Designing a minibinder for a YlbF family regulator

The site on this YlbF family regulator from Mycoplasmatota posed a problem of mixed chemistry. Its helices presented a long stretch of hydrophobic side chains interspersed with charged and polar ones, and a binder had to cover the former while leaving the latter access to water or a partner. Binding was never measured; all structures and outcomes here were computational predictions.

Target sequence: MKPLSKIEELLALFDDSDLIKRYHKFEETINGDKELLKRLAQMKALQRQLVNAKAIHKKNAIEQFQNEYDVMRHDIENNPLVETYLDLQNELNDILIEVKEIIETEINKELSKYNFVSEK

Starting binder, 65 residues with two helices: MSRRSFIDFFESRKFILRAFISLFRYAIKFLKENPDNPEARKEALEKLMEMLKRMDEVMKEFEEE

Predicted starting complex, target first:
């Protein structure tokens, strides 16, 4: 019997993670909210208009599209569903950064077994 | 051109996190398994490390304002 490795511990944790399950469930909720998705598409169109206006330096158009974008952003940011989803993303992101570091460490350990040197 | 806005942040982060979860799940399973070919495993590990380093660049770009 071999002892549990950090990789085997991560796999078990990842498959049973309550946070990841909650994130996927909430992602399904977001993806099923047609009104929210419509508002996001409208905001994306405003963003493209704003980018185009900035590229050609049309000052009045920039101000108009920026104001419209800011109003719509504010409405979306204050949607409780969006707030909750963003909070879950932040929690998940913090955990994923930690998991990434462990994975990188294990990869480097195994690569050193092959006597590979990172020559750059 | 504008680098990042809220809508880019919201939509990109959703896609990026899903991709990271999938990448990490794959990487964890790959590290647990022992392939038949050591040279193929070495090459795959190097590519996987490159993808993980790419995550840092993606995250930095994503958070610029």
């Amino acid at each position: 019997m071999k002892p549990l490795s950090k990789i085997e511990e991560l796999l078990a944790l990842f498959d049973d993670s309550d946070l990841i399950k909650r994130y996927h469930k909430f992602e399904e909720t977001i993806n099923g909210d047609k009104e929210l998705l419509k508002r996001l598409a409208q905001m994306k169109a405003l963003q493209r208009q704003l980018v185009n206006a900035k590229a050609i330096h049309k000052k009045n158009a920039i101000e108009q599209f920026q104001n419209e974008y800011d109003v719509m952003r504010h409405d979306i940011e204050n949607n409780p569903l969006v707030e909750t989803y963003l909070d879950l993303q932040n929690e998940l992101n913090d955990i994923l950064i930690e998991v990434k570091e462990i994975i990188e460490t294990e990869i480097n350990k195994e690569l050193s077994k092959y006597n590979f040197v990172s020559e750059k | 051109m504008s680098r990042r806005s809220f809508i880019d942040f919201f939509e990109s982060r959703k896609f990026i996190l899903r991709a990271f979860i999938s990448l990490f799940r794959y990487a964890i399973k790959f590290l647990k398994e022992n392939p038949d070919n050591p040279e193929a495993r070495k090459e795959a590990l190097e590519k996987l490390m490159e993808m993980l380093k790419r995550m840092d660049e993606v995250m930095k770009e994503f958070e610029e304002e």

Each mutant was compared with the parent sequence, meaning the best design up to that point. All mutations were in the binder.

Mutant 1. With I21→R, F24→L and M55→N, the binder was predicted to bind much more weakly. Its I21 had rested against target F14 and L92, and its F24 against target F14, L96, V99, K100 and I103, while M55 had no stable contact. The mutant could not be placed reliably. Adding a charge and removing a ring plausibly suited this hydrophobic patch poorly.

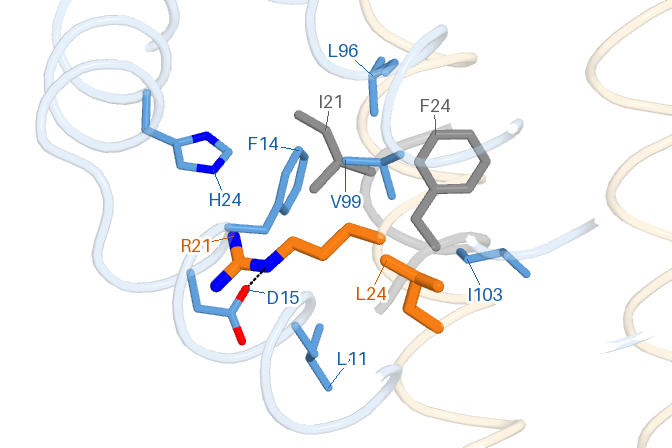
F24→L and I21→R near target F14, L96 and I103, with old side chains gray, new ones orange and target residues blue. Dashes in these pictures mark polar contacts in a single prediction; the discussion ignores those that don't recur across predictions.

Mutant 2. R18→M, R25→A and D56→N also gave much weaker predicted binding. The original residues had formed salt bridges to target E27, D15 and K100, respectively, which neutral replacements could not preserve. No dependable binding geometry emerged, so the cost of each loss was unknown.

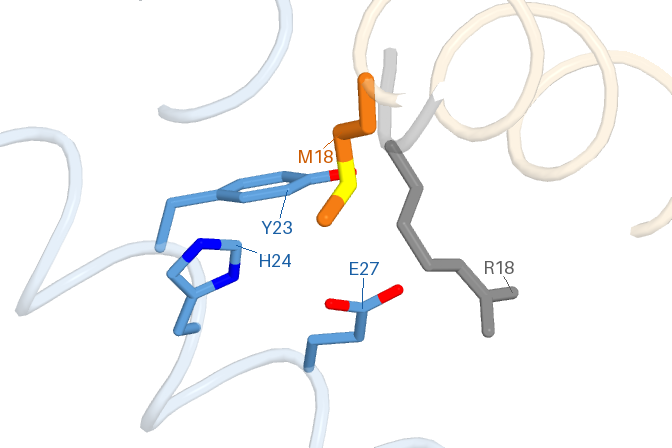
R18→M, overlaid on the parent's pose, near target Y23, H24 and E27.

Mutant 3. The combination of F24→Y and L45→W was predicted to bind more weakly. Binder F24 had occupied the patch around target F14 and V99, and binder L45 had lain against target I107, E110 and L111. A buried hydroxyl or an oversized indole may have interfered, but the mutant's placement was uncertain.

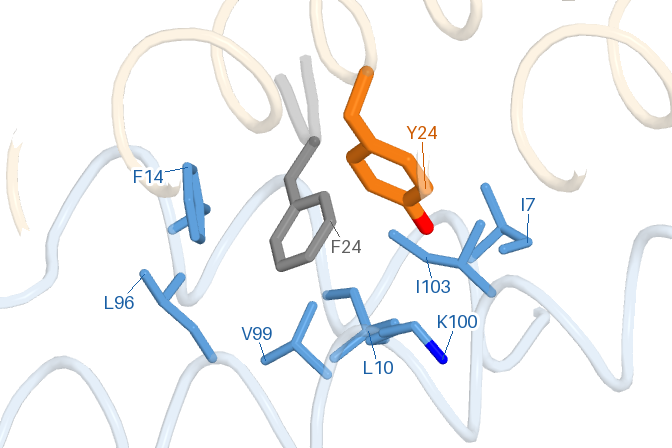
F24→Y, overlaid on the parent's pose, near target F14, V99 and I103.

Mutant 4. Predicted binding fell sharply with I7→L and L45→I. Binder I7 had touched target L40, M43 and K44, at the opposite end of the site from binder L45. Both mutations preserved size and hydrophobicity, suggesting that branching mattered, although there was no trustworthy complex to show how.

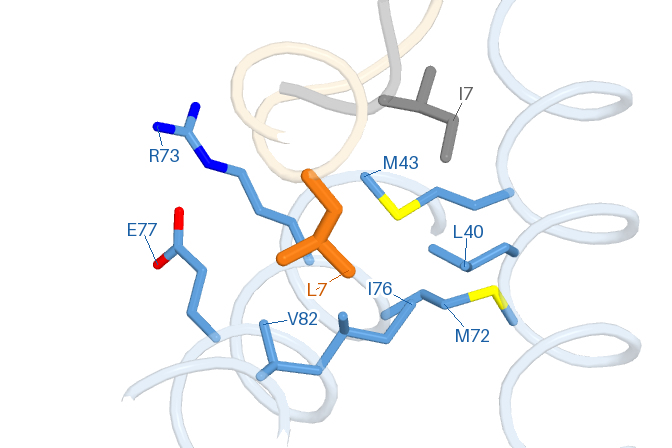
I7→L, overlaid on the parent's pose, near target L40, M43 and I76.

Mutant 5. F9→R, K14→R and A27→I produced a design predicted to bind much more tightly. Binder R14 kept the lysine's hydrogen bond to target N31 and contact with Y85, and added a salt bridge to target E27, consistent with arginine's capacity to engage several partners. Binder I27 reached target L11 as well as I103, extending the hydrophobic cover. Binder F9 had only grazed target L86, and R9 made no lasting contact. The salt bridges of binder R18 and R25 disappeared. No mutation could be credited alone, and all three entered the new parent sequence.

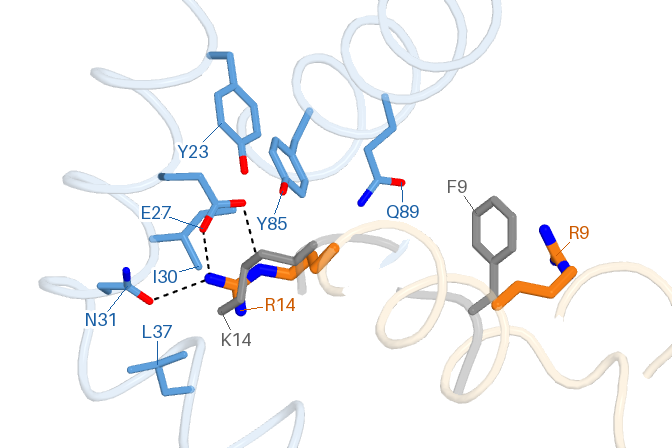
K14→R and F9→R with target E27, N31 and Y85.

Mutant 6. After I7→E and R25→K, the binder was predicted to bind more tightly. Like the isoleucine, E7 contacted target M43 and K44, but it left L40 and Q47, and it both leaned on and hydrogen-bonded to target Y69, previously held by a backbone hydrogen bond. Glutamate may have suited this partly polar edge. Binder K25 lost the arginine's hydrogen bond to target H24, while binder F62 gained contact with target Q89 and N93. Both mutations were carried into the parent sequence.

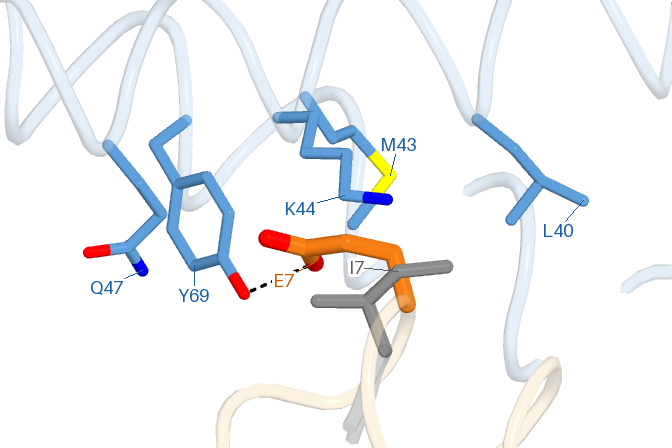
I7→E with target M43, K44 and Y69.

Mutant 7. R14→Y, L45→M and M49→A weakened predicted binding greatly. Tyrosine gave up the arginine's salt bridge to target E27 and hydrogen bonds to N31 and Y85, settling against target I20, Y23 and H24 as the binder shifted. On the second helix, M45 lost target I107, and A49 merely brushed it, where methionine had covered target E104, I107 and N108.

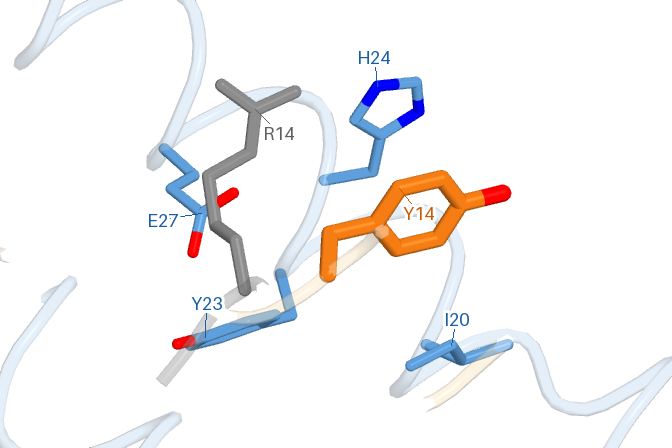
R14→Y near target I20, Y23, H24 and E27, with the parent overlaid on the mutant's pose.

Mutant 8. A binder carrying D8→E and F10→Q was predicted to bind far more weakly. Its D8 had scarcely reached target K44, whereas F10 had nestled among target L40, Y85 and L86. Replacing that ring with a polar amide seemed the likelier cause, though the complex could not be modelled with confidence.

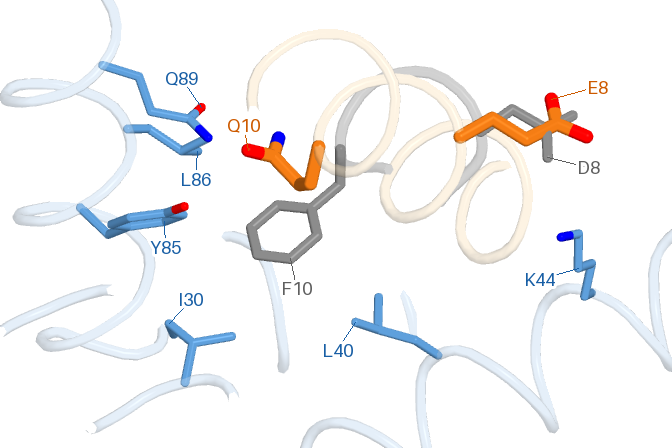
F10→Q and D8→E, overlaid on the parent's pose, near target L40, K44, Y85 and L86.

Mutant 9. Much weaker binding was predicted for L31→G, K42→E and F62→L. Binder L31 had covered target L4, I7 and E8; glycine only skimmed E8 and may also have loosened the helix. Binder L62 lost the ring's contacts with target Q89 and N93, while position 42 stayed against target Y114 despite its reversed charge.

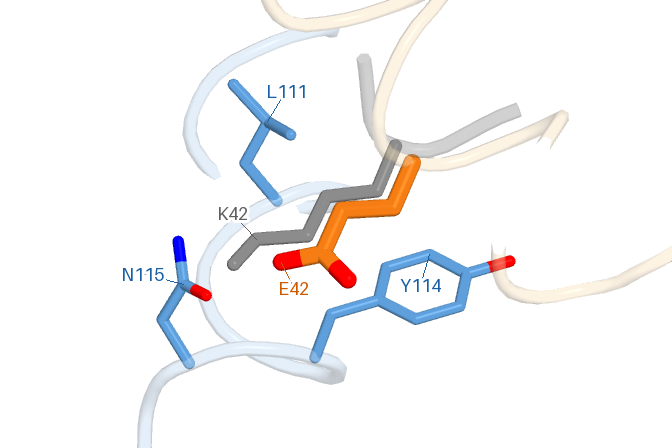
K42→E with target L111, Y114 and N115.

Mutant 10. With L45→G, M49→L and E57→K, the design was expected to bind more weakly. Glycine surrendered nearly all the leucine's packing against target I107, E110 and L111. Binder L49 retained target E104 and I107 but lost N108, and position 57 had no regular partner in either form.

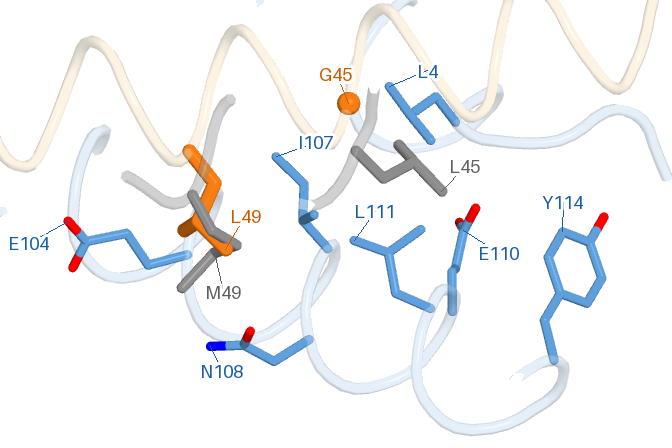
M49→L and L45→G with target E104, I107 and L111.

Mutant 11. I16→L, L45→A and F62→L caused a large drop in predicted binding. Alanine retained only target L111 of the leucine's three partners, binder L62 disengaged, and binder R41 lost its links to target E110 and Y114. Position 16 remained off the interface, so the damage probably arose on the second helix.

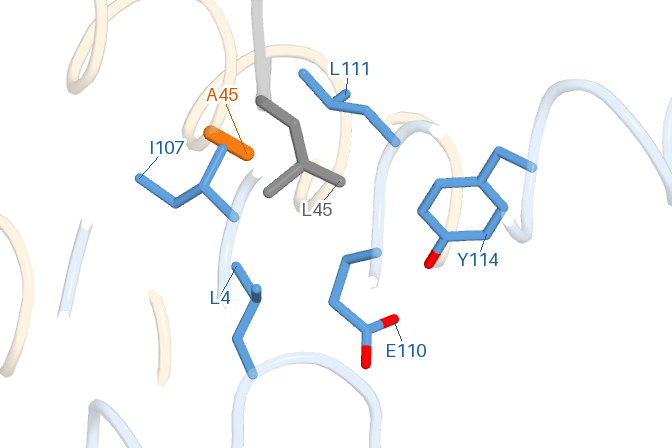
L45→A with target I107, E110 and L111.

Mutant 12. The F10→Q and R13→M mutant was predicted to bind more weakly. Binder Q10 hydrogen-bonded to target N31 and Y85 but lost the ring's hold on L40 and L86. Binder M13 traded a hydrogen bond to target N90 for packing against Y23, Q89, L92 and N93. The binder moved, and its new contacts apparently failed to repay the losses.

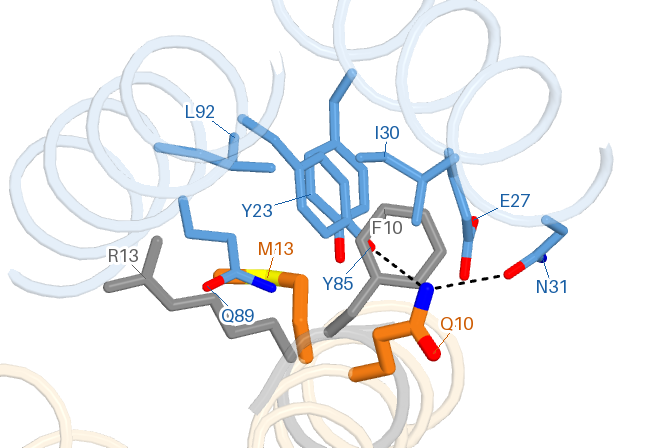
F10→Q and R13→M near target N31, Y85 and Q89, with the parent overlaid on the mutant's pose.

Mutant 13. Pairing S2→P with F10→Q made predicted binding much weaker. Binder S2 had sat in a loop without a stable target partner, so suspicion again fell on removing the ring from target L40, Y85 and L86. The mutant's position was too uncertain to confirm this.

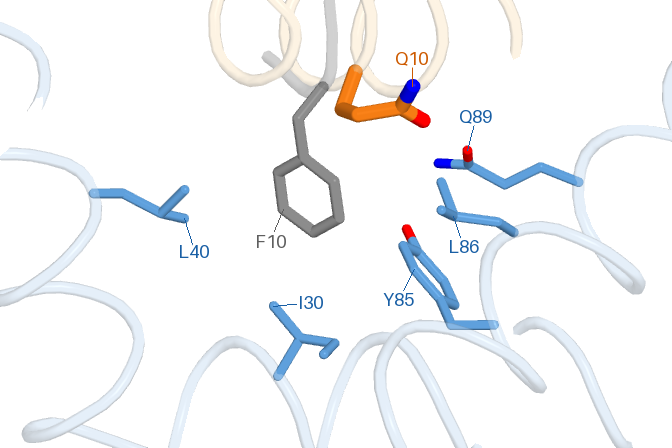
F10→Q, overlaid on the parent's pose, near target L40, Y85 and L86.

Mutant 14. R13→V, I27→V and L52→S yielded a binder predicted to bind far more weakly. Its R13 had hydrogen-bonded to target N90, I27 had touched target L11 and I103, and L52 had lain along target K100 and E104. The shorter replacements presumably covered less surface, but no reliable arrangement was found.

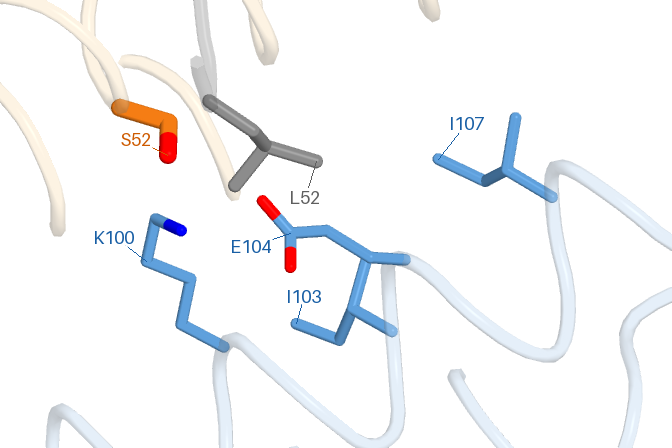
L52→S, overlaid on the parent's pose, near target K100 and E104.

Mutant 15. For R41→V with F62→L, the prediction was much weaker binding. Valine touched target Y114 but could supply neither the arginine's hydrogen bond to it nor the salt bridge to target E110. Binder L62 again fell out of contact with target Q89 and N93.

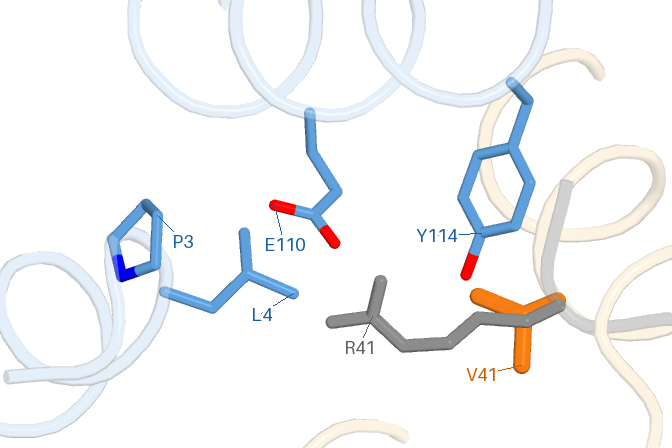
R41→V with target E110 and Y114.

Mutant 16. Together, F10→Q, L45→G and F62→L greatly reduced predicted binding. The original side chains had covered three separate patches, around target L86, I107 and N93. Losing all three plausibly left too little support, and the mutant had no well-defined placement.

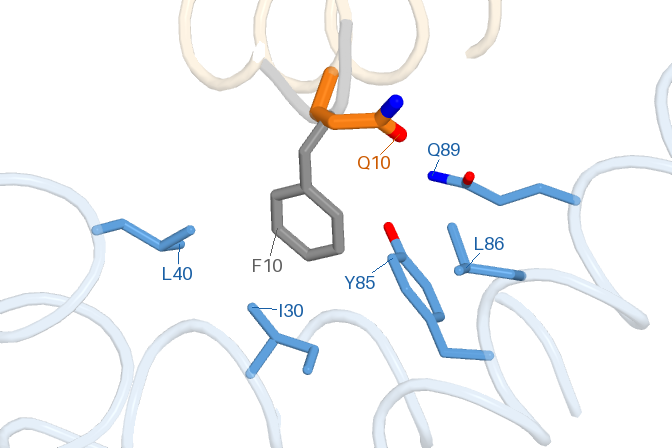
F10→Q, overlaid on the parent's pose, beside target I30, L40, Y85 and L86.

Mutant 17. The design with F6→I, F62→L and E65→Q was predicted to bind more weakly. Binder I6 kept target I76, E77 and L86 but missed M43 and R73, which the larger ring had reached. Binder L62 again lost its partners, and the terminal residue had none before or after.

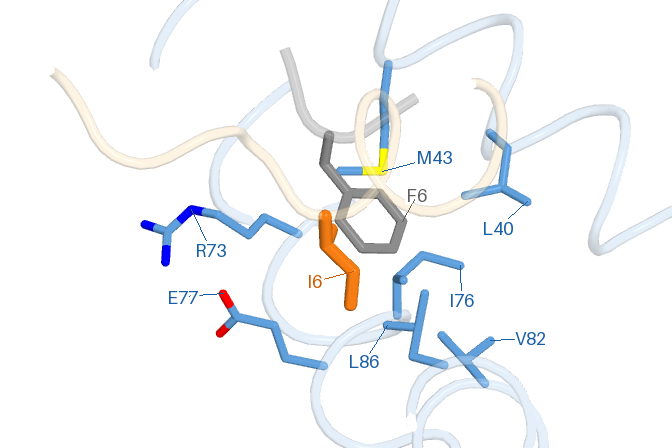
F6→I with target M43, R73, I76 and L86.

Mutant 18. I28→M and R41→Y left predicted binding about unchanged. Binder M28 touched target L11 as isoleucine had. Binder Y41 replaced the salt bridge to target E110 with a hydrogen bond and lay against E110 and Y114, suggesting that a charge was not essential there. Neither mutation was kept.

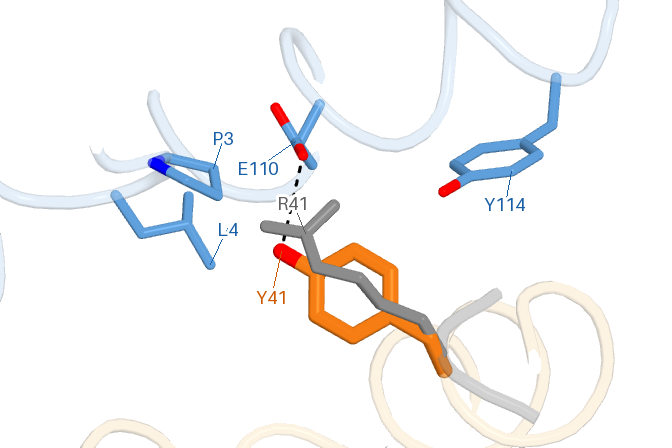
R41→Y with target E110 and Y114.

The best design was mutant 6, carrying I7→E, F9→R, K14→R, R25→K and A27→I. It was predicted to bind much more tightly than the starting binder, and its interface was modelled with confidence.

Final sequence: MSRRSFEDRFESRRFILRAFISLFKYIIKFLKENPDNPEARKEALEKLMEMLKRMDEVMKEFEEE

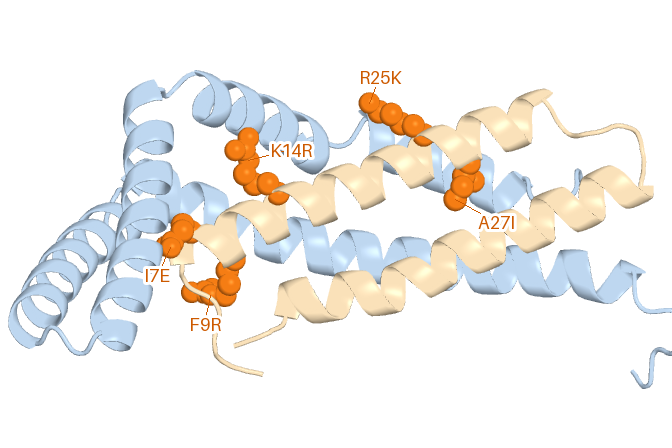
The final complex, with the target pale blue, the binder pale orange and side chains that differ from the start as orange spheres.

The predictions favored a long hydrophobic face with polar partners along its edges, although every mutant combined mutations, so preferences at single positions remained inferences. On the binder's first helix, they favored phenylalanines at 6 and 10 around target L86, and F24 with aliphatic residues at 21, 27 and 31 along the surface containing target I7, L11, I20 and I103. On the second, they favored L45, M49 and L52 along target K100 to L111, and F62 against target Q89 and N93.

At the edges, the favored design placed R14 by target E27 and N31, E7 by target Y69, R13 by target N90 and D56 by target K100. Binder position 41 accepted arginine or tyrosine, both long enough to bond with target E110. The predictions argued against shrinking the hydrophobic anchors, making them polar or removing several salt bridges at once. Even conservative replacements warranted caution, since every mutant that altered binder L45 or F62 was predicted to bind more weakly.